# Substitutions in a minibinder against a MarR family regulator

The target is a MarR family transcriptional regulator from Burkholderiales, possibly a single domain of it.

Target sequence: MTAATGERFVDNYLGYLLGQANHALYKDFDAQVRARGLSSIEWRVLATLHDGGPLTVSQLAQEVLSKQPTVTKLVQRMADQGWVALQASPADQRRTMVSATAAGRRLVKPLVEEAKEHEARLLRALGATEKKALRQLLEKLVAAQPERRL

Starting binder sequence: SKEFKSLEEFEKSPEFKKFKEKILSELERRAKEKGVTDAEELFRLLYITFLEVIDELGEEGIDYSYLLELLDKNQDKFFKPFIEEMQEILRKNR

Structure prediction before any mutation:
């Protein structure tokens, strides 16, 4: 690997490679998201919630990789649009839980199917064993993050 | 077919009692399998169970999708009748 490639720092930097792969997914898919009237972050919120039940604002912020104050404002706007609903946590009434409404689920379900098809096309070059290994390695890496322990 | 227009009307019906029993039976089974001991996790599992049961009944030709609209209109109240039983499920699992 190192001897054959001309060895720029980024050629062997996993963060760069993961960033390039992620960009390929977003770049070609974001037009479909915008065509349905959703921002990238709104898409990620609805995709997270549509089949997973309620999350606190703090949990949702972690899932969509955004700061909690940003997500707090975002979910209020999305509630005003009728896409999500807000309710008190049964464990702590001071915390707000967010869920997708029927309207939010109807809006995002076609995009979820399109995202699955898009991912399948991107990953066509990988065999089944490679896809499984990639998923397992990424899950292990994500689980090692300090915020996951809190 | 009977579609209830309000949560109060639904909660008084024989349909509600039967539906609640089905949801709680499935919830208890899933919570035991997953070892759920946290109230927020159990509430999330209740919500998922509710959605999946409605989908399963729809596949059998029984359309309870209007209950999703009742849930949306009554977010703070819809699962209130389930709270006592949820607390019991947590107590059994702890």
């Amino acid at each position: 690997m190192t001897a054959a490639t001309g060895e720029r720092f980024v050629d062997n930097y996993l963060g760069y490679l993961l960033g390039q792969a992620n960009h390929a997914l977003y770049k070609d898919f974001d037009a479909q998201v915008r065509a349905r009237g959703l921002s990238s972050i709104e898409w990620r919120v609805l995709a997270t919630l549509h089949d997973g039940g309620p999350l606190t604002v703090s949990q949702l912020a972690q899932e969509v990789l955004s700061k909690q104050p940003t997500v707090t404002k975002l979910v209020q706007r999305m509630a005003d649009q009728g896409w999500v609903a807000l309710q008190a946590s049964p464990a702590d009434q001071r915390r707000t839980m967010v869920s997708a409404t029927a309207a939010g689920r109807r809006l995002v379900k076609p995009l979820v199917e399109e995202a699955k098809e898009h991912e399948a096309r991107l990953l066509r070059a990988l065999g089944a064993t490679e896809k499984k290994a990639l998923r397992q390695l990424l899950e292990k890496l994500v689980a090692a993050q300090p915020e996951r322990r809190l | 077919s009977k579609e209830f227009k309000s949560l109060e009307e639904f909660e008084k019906s024989p349909e509600f009692k039967k539906f609640k029993e089905k949801i709680l039976s499935e919830l208890e089974r899933r919570a035991k399998e997953k070892g759920v001991t946290d109230a927020e996790e159990l509430f999330r599992l209740l919500y998922i169970t509710f959605l999946e049961v409605i989908d399963e009944l729809g596949e059998e030709g029984i359309d309870y999708s209007y209950l999703l609209e009742l849930l949306d209109k009554n977010q703070d109240k819809f699962f209130k009748p389930f709270i006592e039983e949820m607390q019991e499920i947590l107590r059994k699992n702890r």

All structures and outcomes here are computed predictions, with no laboratory measurement of affinity behind them.

## Trial 1: Ile48Tyr

The binder substitution Ile48Tyr scored below the starting design. Ile48, on helix 3, had rested against Gly52 in a target loop, whereas the tyrosine variant could not be placed reliably. The aromatic ring may have been too bulky so near the loop's backbone.

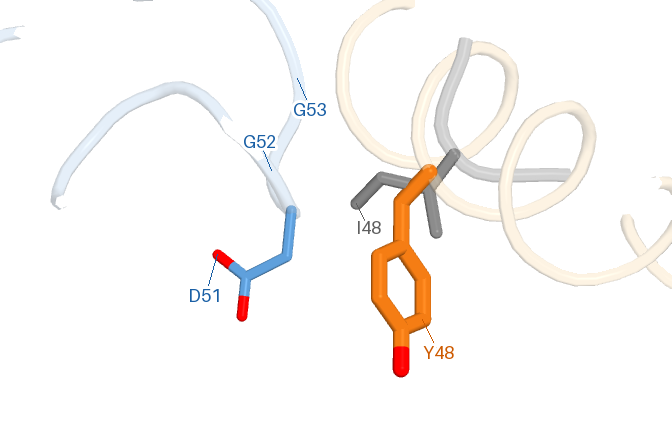
Ile48Tyr, with the old side chain gray, the new one orange, and target Asp51, Gly52 and Gly53 blue. Dashes in these pictures mark polar contacts in a single prediction; only those that persist from model to model count as bonds in the text.

## Trial 2: Ile48Glu, Leu51Glu, Gln75Met

Combining Ile48Glu, Leu51Glu and Gln75Met brought a large predicted loss against the starting design. Ile48 had met target Gly52, Leu51 had grazed target His50 and Arg105, and Gln75, on helix 5, had leaned on target Ala85. No dependable pose emerged, and the damage could not be assigned to one substitution.

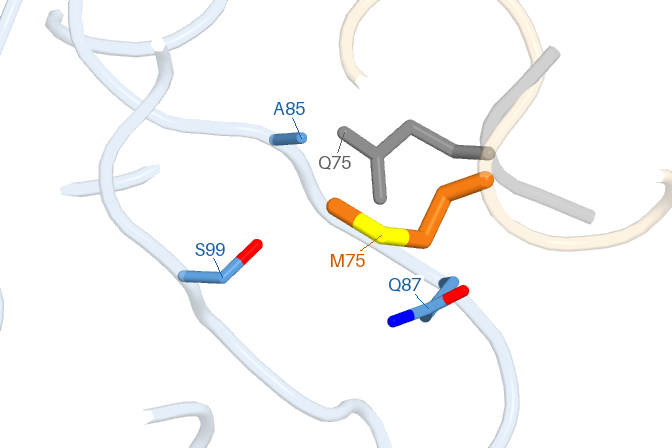
Gln75Met beside target Ala85, Gln87 and Ser99.

## Trial 3: Glu40Asn, Ile48Glu, Asp72Asn

With Glu40Asn, Ile48Glu and Asp72Asn, the variant scored about level with the starting design, which remained the running best. The binder shifted. On helix 3, position 40 lost its contacts, including a salt bridge to target Arg95, and Phe43 lost packing, while Glu48 only brushed the target.

On helix 4, position 72 traded target Thr101 and Ala102 for packing against Ala85 and hydrogen bonds to Gln87 and Ser99. Binder Asp55 also gained a salt bridge to target Arg105. Gains and losses apparently cancelled.

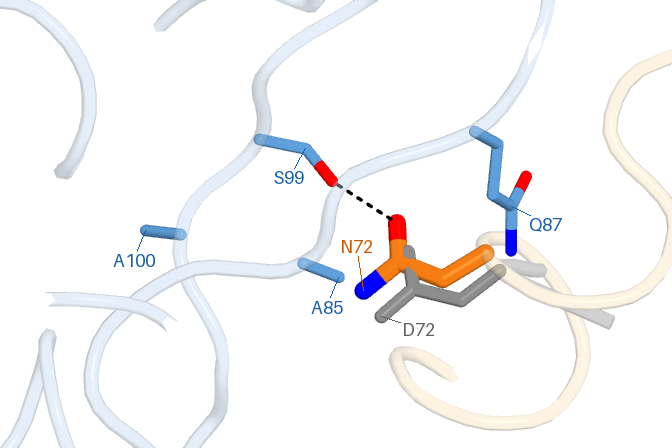
Asp72Asn near target Ala85, Gln87 and Ser99, with the old binder laid onto the new pose.

## Trial 4: Ile48Asn, Gln75Ile

Under Ile48Asn and Gln75Ile, the modelled interface improved. Asn48 hydrogen-bonded to the backbone of target Gly53, which an isoleucine side chain cannot do. Glycine leaves the backbone accessible, plausibly suiting a small amide. Position 75 left target Ala85 for packing and a backbone hydrogen bond with target Gln87. Binder Glu40 lost its packing against target Ser89.

Neither substitution was tested alone, and both were carried forward in the running best.

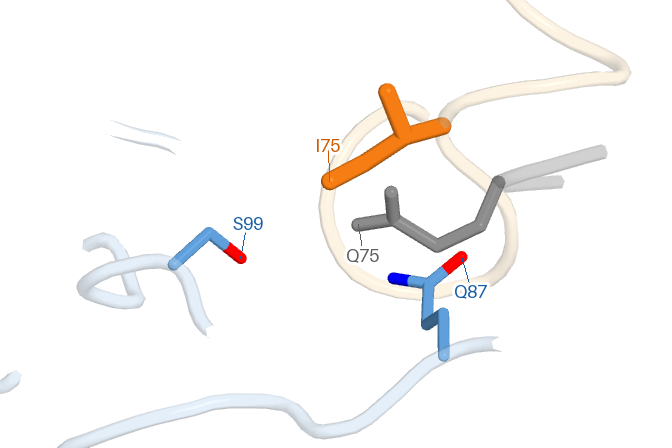
Gln75Ile near target Gln87 and Ser99, with the old binder laid onto the new pose.

## Trial 5: Tyr47Glu, Asn48Asp, Asp76Trp

Tyr47Glu, Asn48Asp and Asp76Trp together scored far below the running best. Tyr47, on helix 3, had lain against target Pro54 and Ser99 and hydrogen-bonded to Arg105 and the Ala100 backbone. The variant adopted a different pose, with both new carboxylates pairing with target Arg77, Asp48 close to the like charge of target Glu42, and Trp76 finding no lasting partner. The new salt bridges apparently could not replace the original contacts.

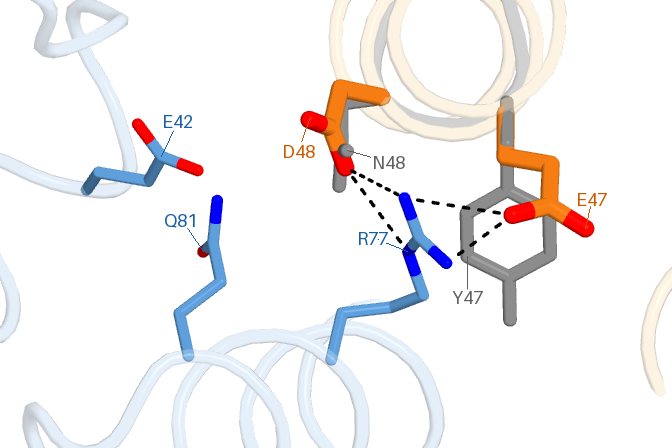
Tyr47Glu and Asn48Asp near target Glu42, Arg77 and Gln81, with the old binder laid onto the new pose.

## Trial 6: Arg44Asp, Asp72Phe

Arg44Asp with Asp72Phe produced a large predicted loss, leaving the pose uncertain. Arg44, on helix 3, had stretched along target Gly53, Pro54 and Leu55, hydrogen-bonding to Gln59 and the Pro54 backbone. Asp72 had hydrogen-bonded to the backbone of target Ala102. Aspartate lacks arginine's reach and donor groups, and phenylalanine's side chain is nonpolar, so either change could have been responsible.

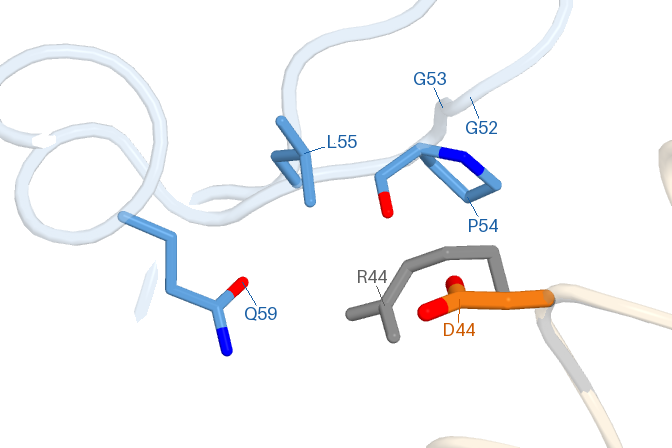
Arg44Asp near target Gly53, Pro54, Leu55 and Gln59, with the variant laid onto the earlier pose.

## Trial 7: Tyr47Trp

When Tyr47Trp was tried alone, the modelled interface deteriorated. Tryptophan kept the packing against target Pro54 and Ser99 but lost the hydrogen bonds to Ala100 and Arg105, suggesting that the tyrosine hydroxyl mattered. Binder Arg44 and Ile75 also lost hydrogen bonds, although binder Phe79 reached target Pro90.

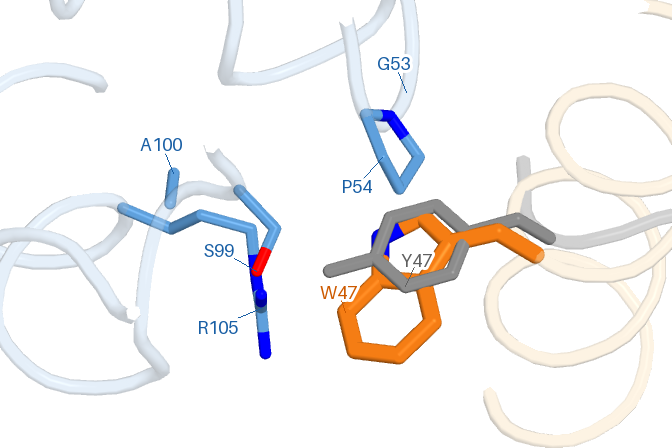
Tyr47Trp among target Pro54, Ser99, Ala100 and Arg105.

## Trial 8: Glu40Thr, Asp55Glu

The helix 3 pair Glu40Thr and Asp55Glu scored below the running best. Short, neutral Thr40 gave up the salt bridge to target Arg95 and merely skimmed Ser89, Ala91 and Met97. Position 55 lost its faint contact with target Lys109, and binder Arg44 rearranged its contacts. The missing salt bridge is a plausible cause, though it was not isolated.

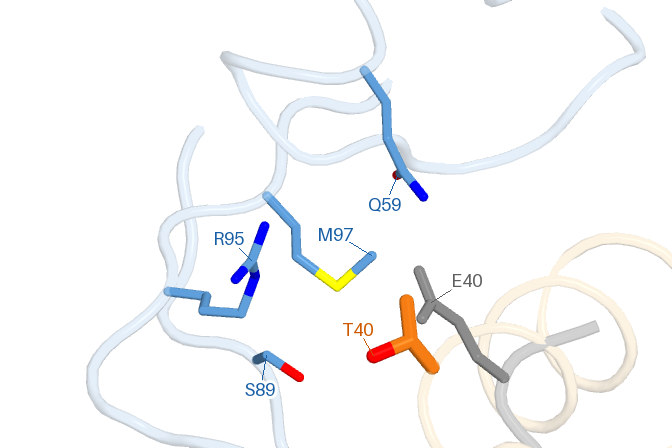
Glu40Thr with target Gln59, Ser89, Arg95 and Met97.

## Trial 9: Phe43Leu

Phe43Leu gave a predicted loss. The phenylalanine on helix 3 had sat against target Pro54, while leucine made no persistent contact with the target. Aromatic rings often stack well on proline, and the smaller side chain probably fell short.

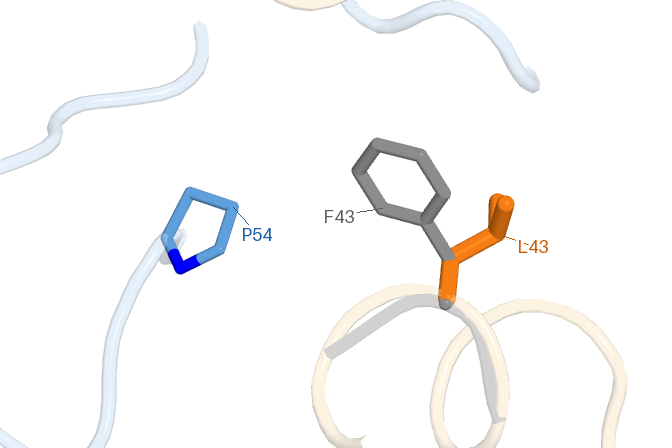
Phe43Leu beside target Pro54.

## Trial 10: Asn48Leu, Asp55Glu, Asp76Glu

After Asn48Leu, Asp55Glu and Asp76Glu, the modelled interface deteriorated. Leu48 nestled against target Asp51, Gly52 and Gly53 but gave up asparagine's hydrogen bond, and binder Arg44 lost its bond to target Gln59. Both glutamates stayed as peripheral as the aspartates had been. This hints that hydrogen bonding counted for more than packing at position 48.

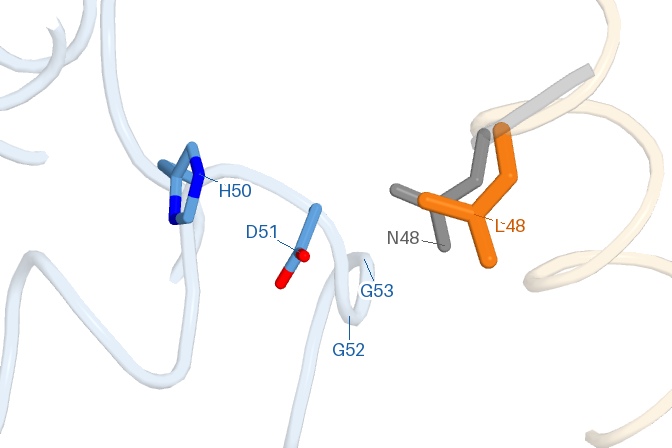
Asn48Leu alongside target His50, Asp51, Gly52 and Gly53.

## Trial 11: Phe43Glu, Leu68Phe

The variant carrying Phe43Glu and Leu68Phe scored far below the running best and had no trustworthy placement. A carboxylate replaced the ring that had covered target Pro54, whereas Leu68, on helix 4, had only grazed target Ala102 and Arg105. Trial 9 makes position 43 the likelier cause, although added bulk at 68 may have contributed.

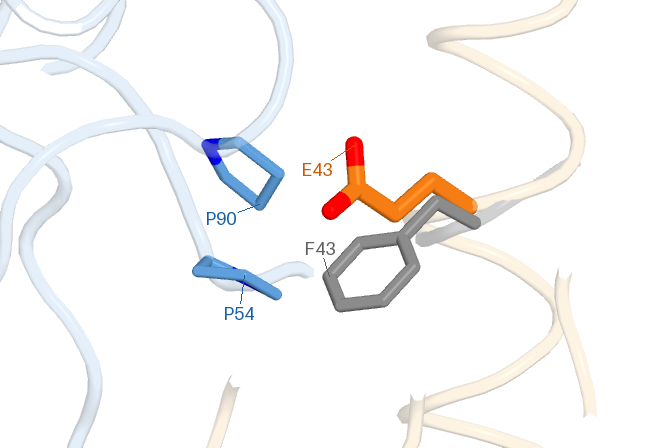
Phe43Glu near target Pro54 and Pro90, with the variant laid onto the earlier pose.

## Trial 12: Lys32Glu, Arg44Asp, Leu51Glu

Lys32Glu, Arg44Asp and Leu51Glu led to a large predicted loss, with the binding mode unresolved. Lys32, on helix 2, had no stable target partner, but Arg44 had held the loop around target Pro54, and Leu51 had rested on target Arg105. Both trials containing Arg44Asp fared badly, as did both containing Leu51Glu, so neither can be singled out.

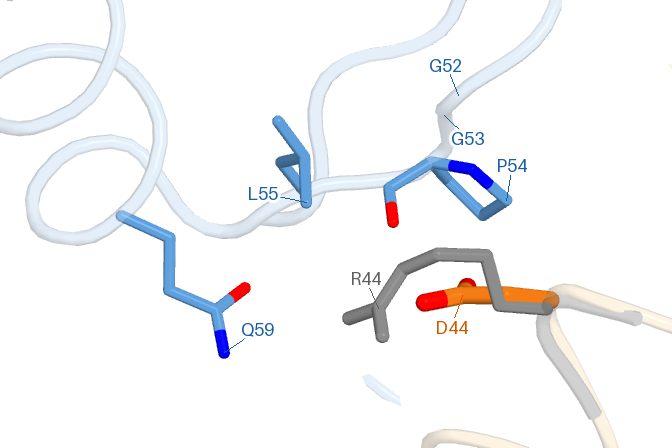
Arg44Asp beside target Gly52, Pro54 and Gln59, with the variant laid onto the earlier pose.

## Trial 13: Phe43Ile, Asn48Arg, Lys73Ile

With Phe43Ile, Asn48Arg and Lys73Ile, the modelled interface deteriorated sharply, and no convincing pose remained. Lys73, in a binder loop, had not engaged the target consistently. Losing the ring against target Pro54, or replacing the small amide at target Gly53 with long, charged arginine, seems a more likely explanation.

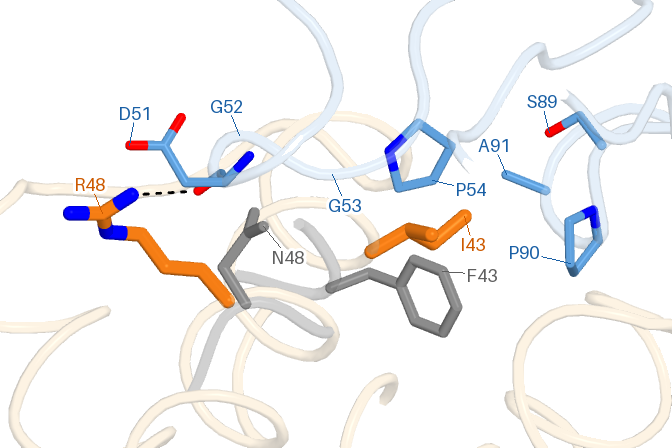
Phe43Ile and Asn48Arg with target Gly52, Gly53, Pro54 and Pro90.

## Trial 14: Asp76Ser

Asp76Ser delivered a predicted gain. On helix 5, aspartate had made only glancing contact with target Gln87, whereas serine settled against target Pro90. A smaller, uncharged side chain is probably easier to accommodate beside that nonpolar ring. Ser76 joined Asn48 and Ile75 in the running best.

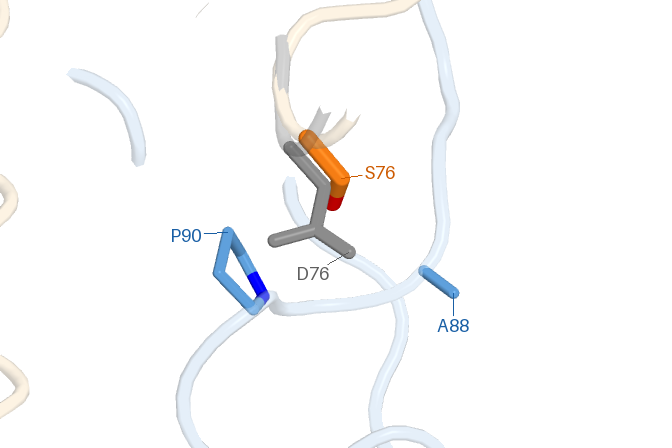
Asp76Ser next to target Ala88 and Pro90.

## Trial 15: Val36Ile

Val36Ile scored roughly even with the running best and was not kept. Neither side chain at this binder loop position made sustained contact with the target, consistent with a conservative change having little effect.

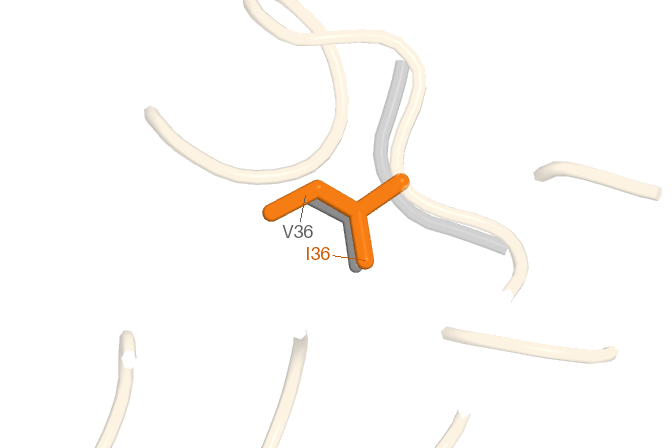
Val36Ile, with no target residue close enough to be drawn.

## Trial 16: Phe19Ile, Glu21Asp, Phe82Tyr

Phe19Ile, Glu21Asp and Phe82Tyr together scored above the running best and were retained. Positions 19 and 21, on helix 2, and 82, on helix 5, had no lasting target contact before or after.

Elsewhere, binder Glu40 gained packing against target Met97, as did Phe43 against target Pro54 and Met97, while binder Tyr47, Leu68 and Ile75 lost some. The helices may have settled differently, but direct contacts do not explain the gain.

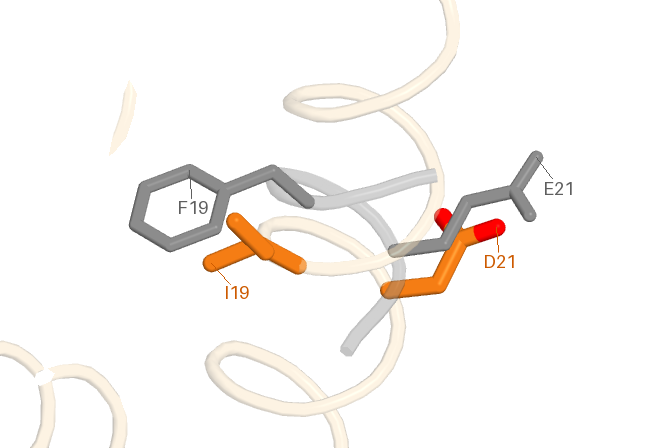
Phe19Ile and Glu21Asp, with no target residue near enough to be drawn.

## The final design

The overall best carried Phe19Ile, Glu21Asp, Ile48Asn, Gln75Ile, Asp76Ser and Phe82Tyr. It scored far above the starting design, with a confidently predicted interface.

Final binder sequence: SKEFKSLEEFEKSPEFKKIKDKILSELERRAKEKGVTDAEELFRLLYNTFLEVIDELGEEGIDYSYLLELLDKNISKFFKPYIEEMQEILRKNR

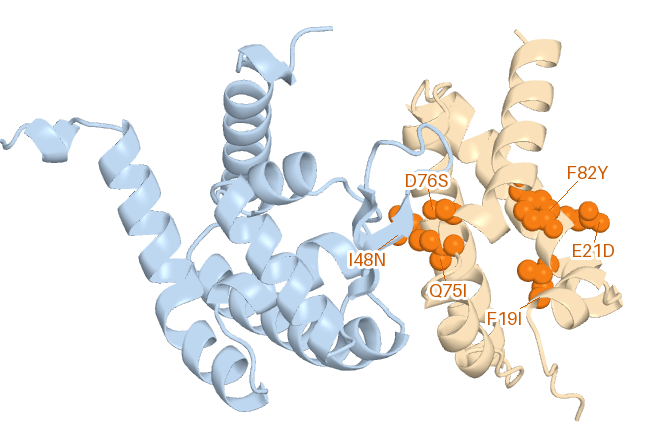
The whole final complex, with the target pale blue, the binder pale orange and side chains that differ from the start as orange spheres.

## What this target wants from a binder

The predictions favor binder helix 3 lying along the target loop from Asp51 to Leu55. They point to an aromatic ring at 43 for target Pro54, a long hydrogen-bond donor such as arginine at 44, tyrosine at 47 to reach target Arg105, and a small neutral amide at 48 for the target Gly53 backbone. Single substitutions support Phe43 and Tyr47 most directly.

Around this core, the final model paired binder Glu40, Asp55 and Glu69 with target Arg95, Lys109 and Arg106, respectively. Leu51 lay against target Arg105, and Asp72 hydrogen-bonded to the target Ala102 backbone. On helix 5, the predictions favor small, neutral Ser76 beside target Pro90 and, less certainly, hydrophobic Ile75 against target Pro54.

They disfavor shrinking Phe43, removing the Tyr47 hydroxyl or putting a bulky residue at 48. Acidic replacements at binder positions 43, 44, 47 and 51 also look best avoided: although tried only in combinations, they always accompanied large predicted losses.